The target is FlgB from Deltaproteobacteria, a rod protein of the flagellar basal body. Its site is a mostly helical surface that mixes nonpolar, polar and charged side chains.

Target sequence: MKTDFTVSVLAKAMNLRLQKHSAIASNLANADTPGFRPRSVSFEESLQQAVERRDTRQLGGLQARIEITDDGVPRLDGNSVSVDKQMAEMTENSTVYSATAEFLRRKLGMIKRVIE

Starting minibinder, 94 residues: DEEEKEEKIEKATKLFAKALEKIRDKAKKKGKLPLEDIEETYDEVEEEMEEEEKDEIYDDFIIYFAIFLNQGNVYKAKSVKESVKKFKKFLKNN

In silico complex, binder last:
């Protein structure tokens, strides 16, 4: 039986959120590293496009884009990480991850009930 | 037949909009994305769905709810309106 498309979407979204979490954690770990510029992870438009097309292949091959994006004017040491911004993004990312995981859990519970 | 399908789409769309507006309003009030309120709102939606509706629209609902959360600024009324429009279009193409 093919993997459920909804399960695939939710699982991919969670995977992408884990990648974003890793980037945010790295930015925070380098908040005092001279010359460091924060990395941002983007995937939302690509994910939405794959869903709108119901394209399982595009969804499975979807990769996050990682870009260097300053949080603001670099400090004298060239570091442009804003701890406040990165912490806010970490909190939001964790919340979206947890909500998405809950949706997946509920969907899997519904599938198990049907199969049984 | 065609009228019944349109009524189901409109009912599902209204339910989706209500859920997103509730999340936006609570997020604005708290100044942050409110995980407990998201879960509570979703529970209320599931209680309002009839079993027949769950078989037909549940997957589309959960996917687009997740997309809304993943797309960004939940505080904007325009973001809610655009998400609702996309959801309705997606249901019509099913």
């Amino acid at each position: 039986m093919k993997t459920d498309f909804t399960v695939s979407v939710l699982a991919k979204a969670m995977n992408l959120r884990l990648q974003k979490h890793s980037a945010i954690a790295s930015n925070l770990a380098n908040a005092d590293t001279p010359g460091f510029r924060p990395r941002s992870v983007s995937f939302e438009e690509s994910l939405q496009q794959a869903v709108e097309r119901r394209d399982t292949r595009q969804l499975g091959g979807l990769q996050a884009r990682i870009e260097i994006t300053d949080d603001g004017v670099p400090r004298l040491d060239g570091n442009s990480v804003s701890v406040d911004k990165q912490m806010a993004e970490m909190t939001e990312n964790s919340t979206v991850y947890s909500a998405t995981a809950e949706f997946l859990r509920r969907k899997l519970g519904m599938i198990k009930r049907v199969i049984e | 037949d065609e009228e019944e399908k349109e009524e189901k789409i409109e009912k599902a769309t209204k339910l989706f909009a209500k859920a997103l507006e509730k999340i936006r309003d609570k997020a604005k009030k708290k100044g942050k994305l409110p995980l407990e309120d998201i879960e509570e709102t979703y529970d209320e939606v599931e209680e309002e769905m009839e079993e027949e509706e769950k078989d037909e629209i549940y997957d589309d609902f959960i996917i687009y709810f997740a997309i809304f959360l993943n797309q960004g600024n939940v505080y904007k009324a325009k973001s809610v309106k655009e998400s609702v429009k996309k959801f309705k279009k997606f249901l019509k193409n099913n």

At the start, binder helix 2 lies along target residues T95 to R106, helix 3 reaches target F103, T6, R17 and V51, and helix 4 meets target R54. Every structure and binding outcome here is computed, and none comes from a measurement. Each round makes swaps in the parent, the best binder so far.

## Round 1

What does Y42->E + Q71->L + K86->S do?

It underperforms badly in silico and is dropped. The variant cannot be placed reliably on the target, so only the old contacts offer clues. Binder Q71 and K86 were marginal, whereas Y42 rested against target F103 and R106. Trading that ring for a charge may be the main cost.

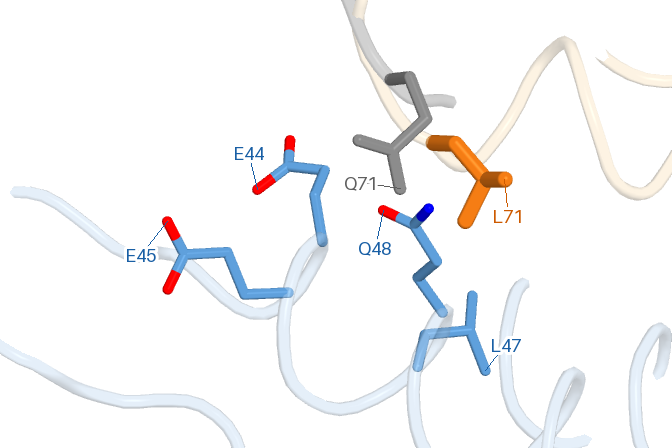
Binder Q71->L near target E44, L47 and Q48, with the old side chain gray, the new one orange and target residues blue. Each close-up shows one of several predicted models, with close polar atoms joined by dashes; the text counts only contacts that most of the models share.

## Round 2

How does L35->Q + D59->G + N70->L fare?

It is predicted to bind much more weakly, so the parent stays. Binder Q35 keeps target T95 but loses S98 and A99, and G59 gives up the salt bridge to target K107. Binder L70 reaches target F43 but retains only the backbone hydrogen bond to R17. Any of these losses could contribute.

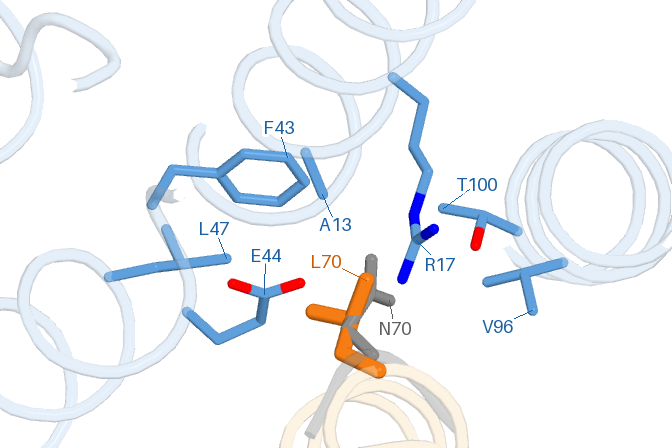
Binder N70->L among target R17, F43 and T100.

## Round 3

What follows from Y42->F + F90->Y?

The pair outperforms the parent in silico and is carried forward. Binder F42 still meets target F103 and R106 without a hydroxyl. Binder Y90 adds hydrogen bonds to target R54 and extends over V51 and E52. That broader contact is a plausible source of the gain, though neither swap is tested alone.

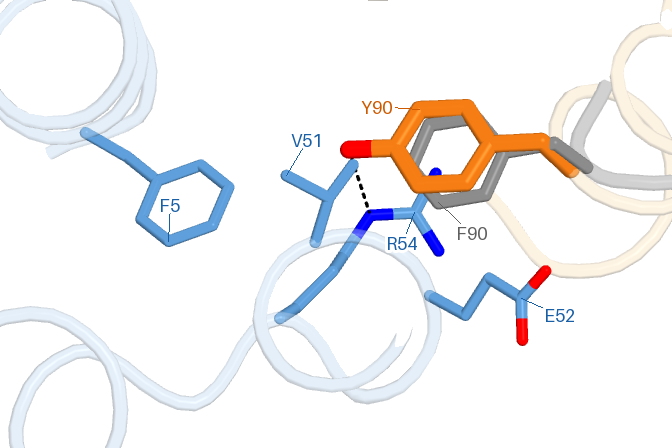
Binder F90->Y beside target V51, E52 and R54.

## Round 4

How does F42->L + I63->V + L69->D compare?

Predicted binding is far weaker, and the swaps are discarded. Binder L42 keeps its partners, but the shorter V63 loses target F5 and V51, holding only T6. Binder D69 leaves target F103, whose nonpolar ring probably suits leucine much better than a carboxylate.

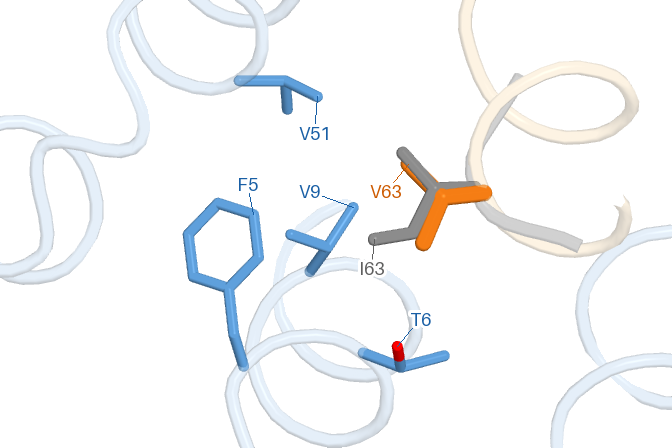
Binder I63->V with target F5, T6, V9 and V51.

## Round 5

What happens with E46->D + N93->P?

This variant underperforms in silico, leaving the parent in place. Binder D46 keeps its charge but, one carbon shorter, apparently cannot sustain the salt bridge to target R106. Proline at binder position 93 also loses a backbone hydrogen bond to target R54 and may disturb the end of helix 4.

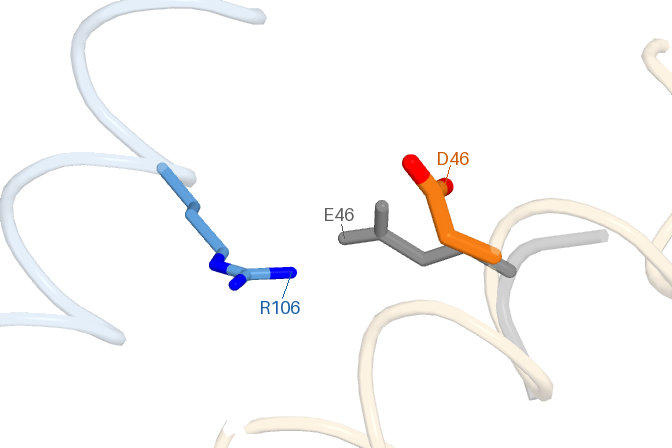
Binder E46->D near target R106.

## Round 6

Where does I62->D + F65->M + Y90->H lead?

It is predicted to bind far more weakly and is set aside. No dependable model of the complex emerges. In the parent, binder I62 touches target L10 and K107, F65 meets target F103, and Y90 hydrogen bonds to target R54. Burying a charge at position 62 is one possible cause.

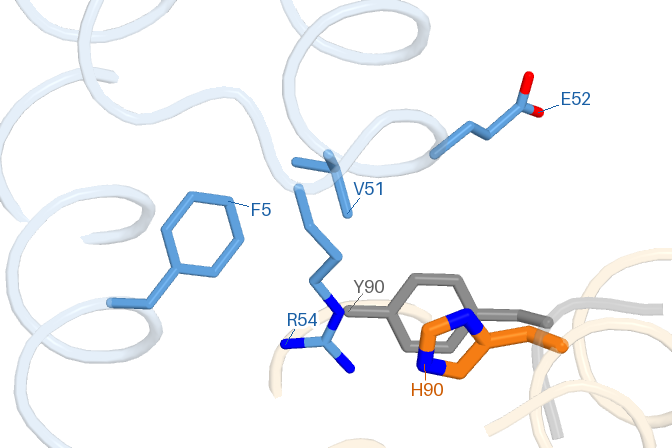
Binder Y90->H beside target V51, E52 and R54.

## Round 7

What is the effect of Q71->I + N73->E + Y90->F?

Modelled binding weakens, so the parent remains. Binder I71 gains target L47 and Q48, and E73 hydrogen bonds to that same glutamine. However, binder F90 loses target E52 and its side-chain hydrogen bond to R54, while binder F42 and E46 release target R106. These losses seem to outweigh the additions.

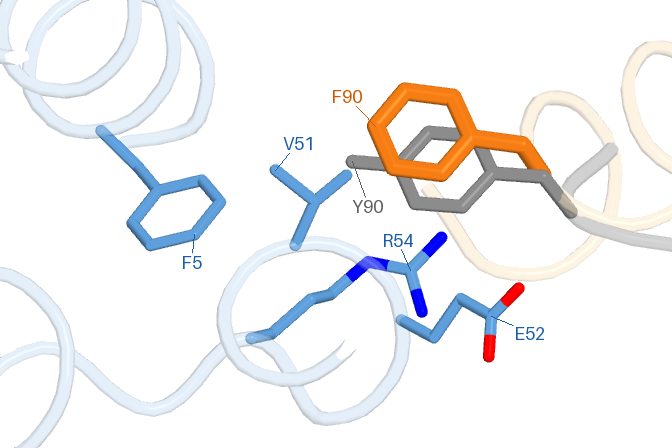
Binder Y90->F with target V51, E52 and R54.

## Round 8

How does the binder respond to L35->N + Y58->W?

It underperforms in silico, and neither swap is kept. Binder W58 lies against target M110 as tyrosine did. Binder N35 holds target T95 but loses S98 and A99, echoing glutamine in round 2 and suggesting that a polar amide suits this patch poorly.

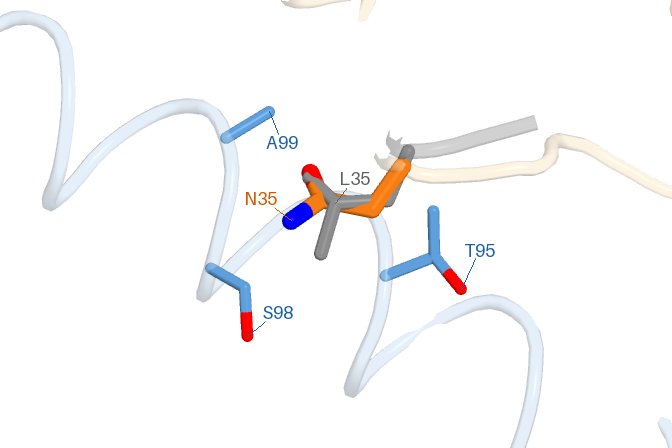
Binder L35->N facing target T95, S98 and A99.

## Round 9

What comes of N70->Q + K86->R + N94->Q?

The variant is predicted to bind more tightly and becomes the parent. Binder Q70 preserves the hydrogen bonds to target R17 and T100, and Q94 only grazes target R54. Binder R86 keeps target Q48 and adds a salt bridge to E52, which may explain the gain. Elsewhere, binder I38 picks up target A99.

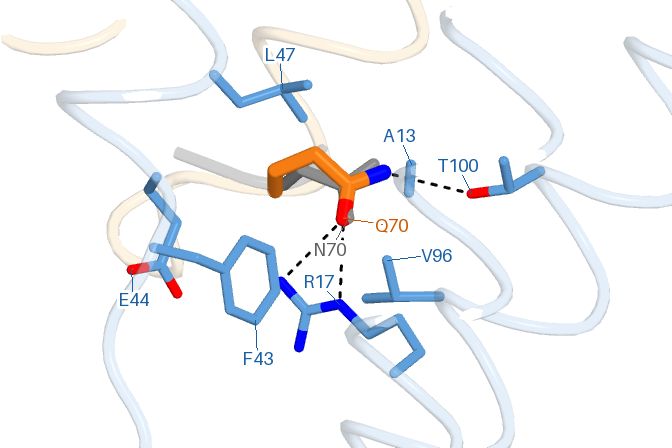
Binder N70->Q among target R17, F43 and T100.

## Round 10

How does L33->V + F65->Y + Q94->L turn out?

It underperforms the new parent in silico and is dropped. Binder V33 stays marginal, Y65 still meets target F103, and L94 settles against target R54. The contacts do not explain the decline.

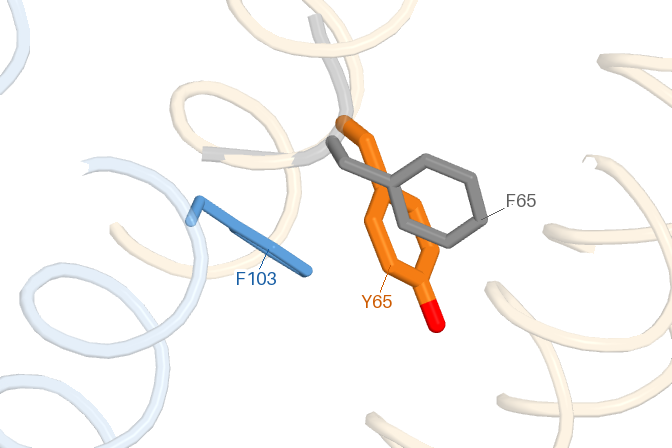
Binder F65->Y next to target F103.

## Round 11

What does D43->E + D59->R + I67->V change?

Predicted binding becomes much weaker, and the parent stands. Binder E43 and V67 keep their partners. Binder D59, however, had a hydrogen bond to target T6 and a salt bridge to K107. Arginine loses both and sets a positive charge beside that lysine, making repulsion a likely contributor.

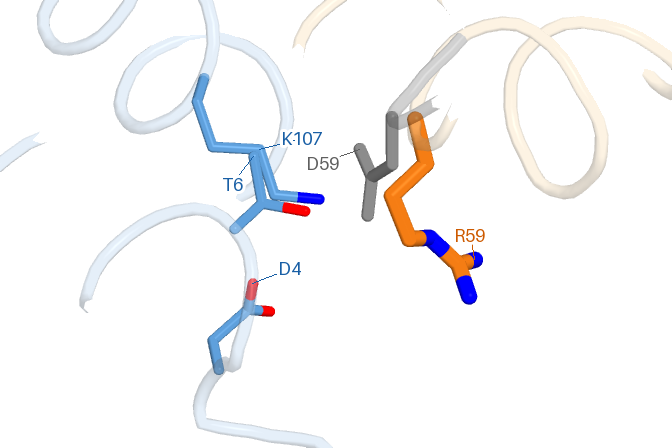
Binder D59->R near target D4, T6 and K107.

## Round 12

What results from I62->E + Q71->N?

The pair underperforms by a wide margin in silico and is discarded. Binder E62 gains a salt bridge to target K107 but loses L10, and the shorter binder N71 no longer hydrogen bonds to target Q48. The new charge pair apparently cannot repay the lost contacts.

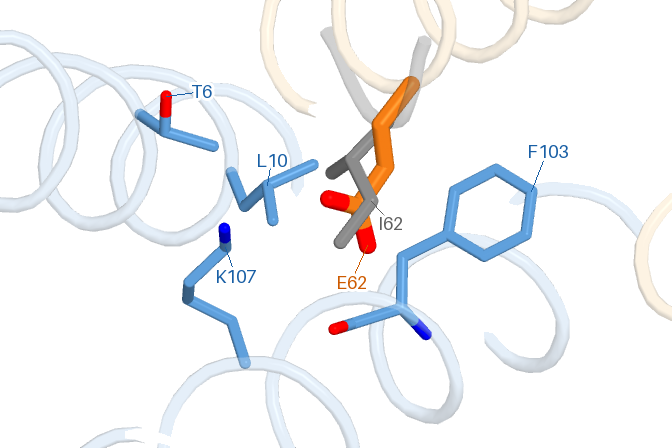
Binder I62->E among target L10, F103 and K107.

## Round 13

How does L35->W + L69->A + Q94->D perform?

It is expected to bind far more weakly, so nothing carries forward. Bulky binder W35 trades target S98 for E102, while small A69 falls short of target F103. Binder I63 and Y64 also lose target V51. This disturbed packing probably outweighs the new salt bridge from binder D94 to target R54.

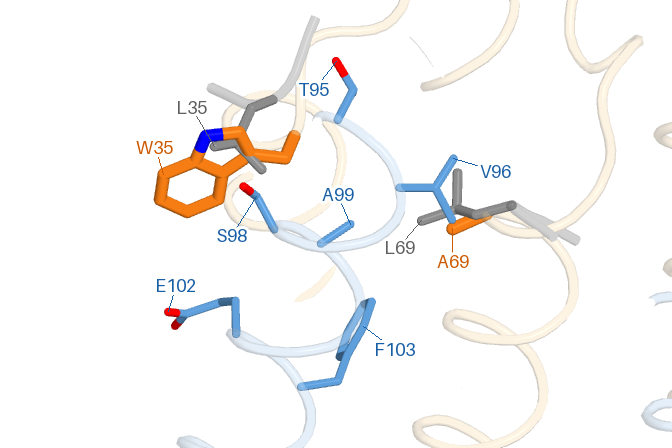
Binder L35->W + L69->A with target S98, A99, E102 and F103.

## Round 14

Where does I67->L + Y90->K + Q94->L leave the design?

It runs about level in silico, and the parent is retained. Binder L67 adds target L47, while L94 makes no lasting contact. Binder K90 sheds tyrosine's contacts and brings a like charge near target R54. Gains and losses may cancel, or Y90 may matter less than its contacts suggest.

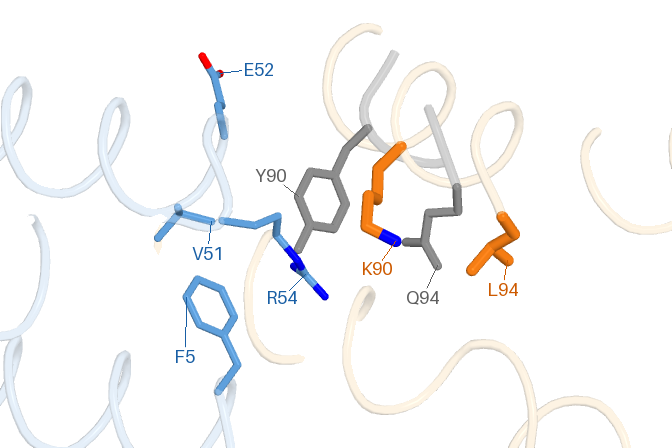
Binder Y90->K + Q94->L near target V51, E52 and R54.

## Round 15

What about E47->D + Y64->F + I67->L?

This set outperforms the parent in silico and replaces it. Binder L67 again adds target L47, now with Y90 intact. Binder F64 keeps target V51, and D47 has no steady target partner. Binder I63 and R86 also gain target V9 and E45, respectively. Fuller nonpolar packing is a reasonable explanation, though no swap is isolated.

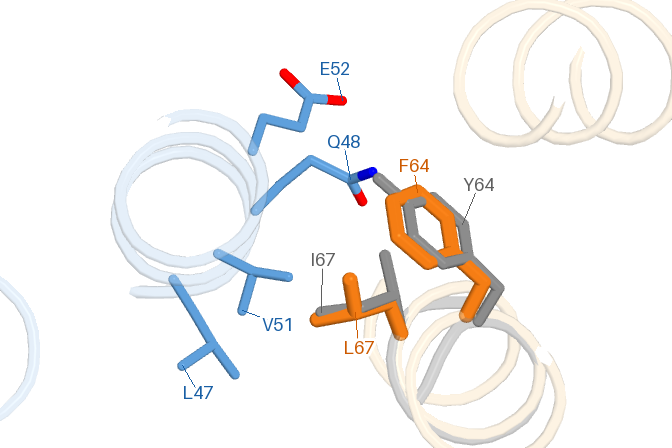
Binder I67->L + Y64->F beside target L47, Q48 and V51.

## Round 16

How does E39->N + D59->S + R86->K play out?

It is predicted to bind more weakly and is not kept. Binder N39 removes a like-charge pairing with target E102 and gains a backbone hydrogen bond to R106. But binder S59 loses target T6 and offers K107 only a hydrogen bond, while binder K86 lacks the salt bridges to target E45 and E52. Those losses presumably dominate.

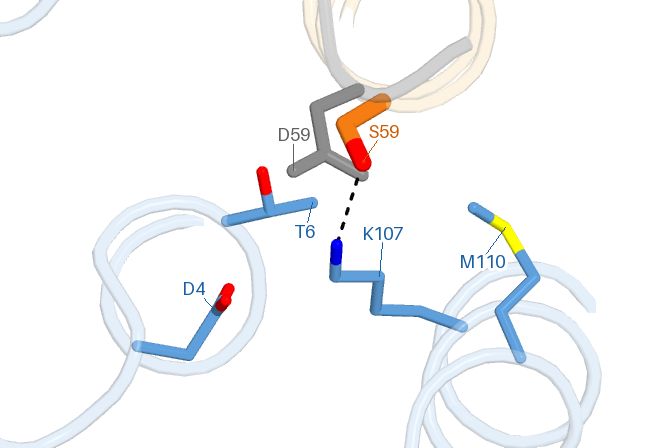
Binder D59->S with target D4, T6 and K107.

## Round 17

What does L35->Q + Y58->A + R86->M bring?

It underperforms heavily in silico, so the parent holds. Binder Q35 only brushes target S98 and A99, and A58 no longer reaches target M110. Binder M86 touches target Q48 and E52 but cannot form salt bridges. The damage may be spread across these separate patches.

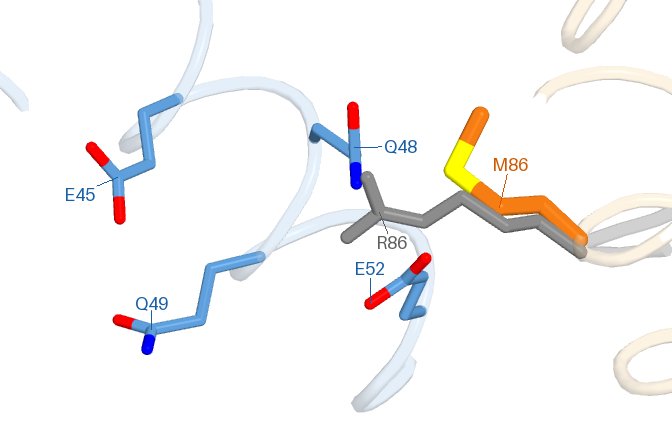
Binder R86->M near target E45, Q48 and E52.

## The resulting design

The best design comes from round 15 and is predicted to bind much more tightly than the start, with a confidently modelled interface. It carries Y42->F + E47->D + Y64->F + I67->L + N70->Q + K86->R + F90->Y + N94->Q.

Final sequence: DEEEKEEKIEKATKLFAKALEKIRDKAKKKGKLPLEDIEETFDEVEDEMEEEEKDEIYDDFIIFFALFLQQGNVYKAKSVKESVKRFKKYLKNQ

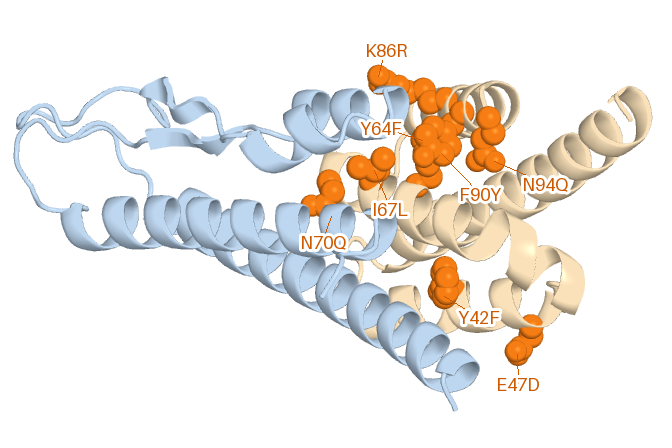
The whole final complex, with the target pale blue, the binder pale orange and side chains that differ from the start as orange spheres.

## What FlgB wants from a binder

Because swaps come in groups, each preference is an inference. The predictions favor a broad nonpolar center: binder F42, I62, F65 and L69 around target F103, and binder I63, F64 and L67 around target V51. On the flanks, they favor binder L35 against target S98 and A99, and an aromatic ring at binder position 58 against target M110.

Around that center, they favor polar side chains with matching charge and enough reach. Binder D43 and E46 pair with target R106, binder D59 with target K107, and binder R86 with target E45 and E52. Binder Q70 hydrogen bonds to target R17 and T100. Binder Y90 does so to target R54, although one variant replaces it without a net predicted loss.

The predictions argue against acids at binder positions 42, 62 and 69, amides or tryptophan at 35, shorter side chains at 46, 58, 63 and 69, and giving up D59 or R86. In these models, a new salt bridge or hydrogen bond does not rescue a design that sacrifices central nonpolar packing.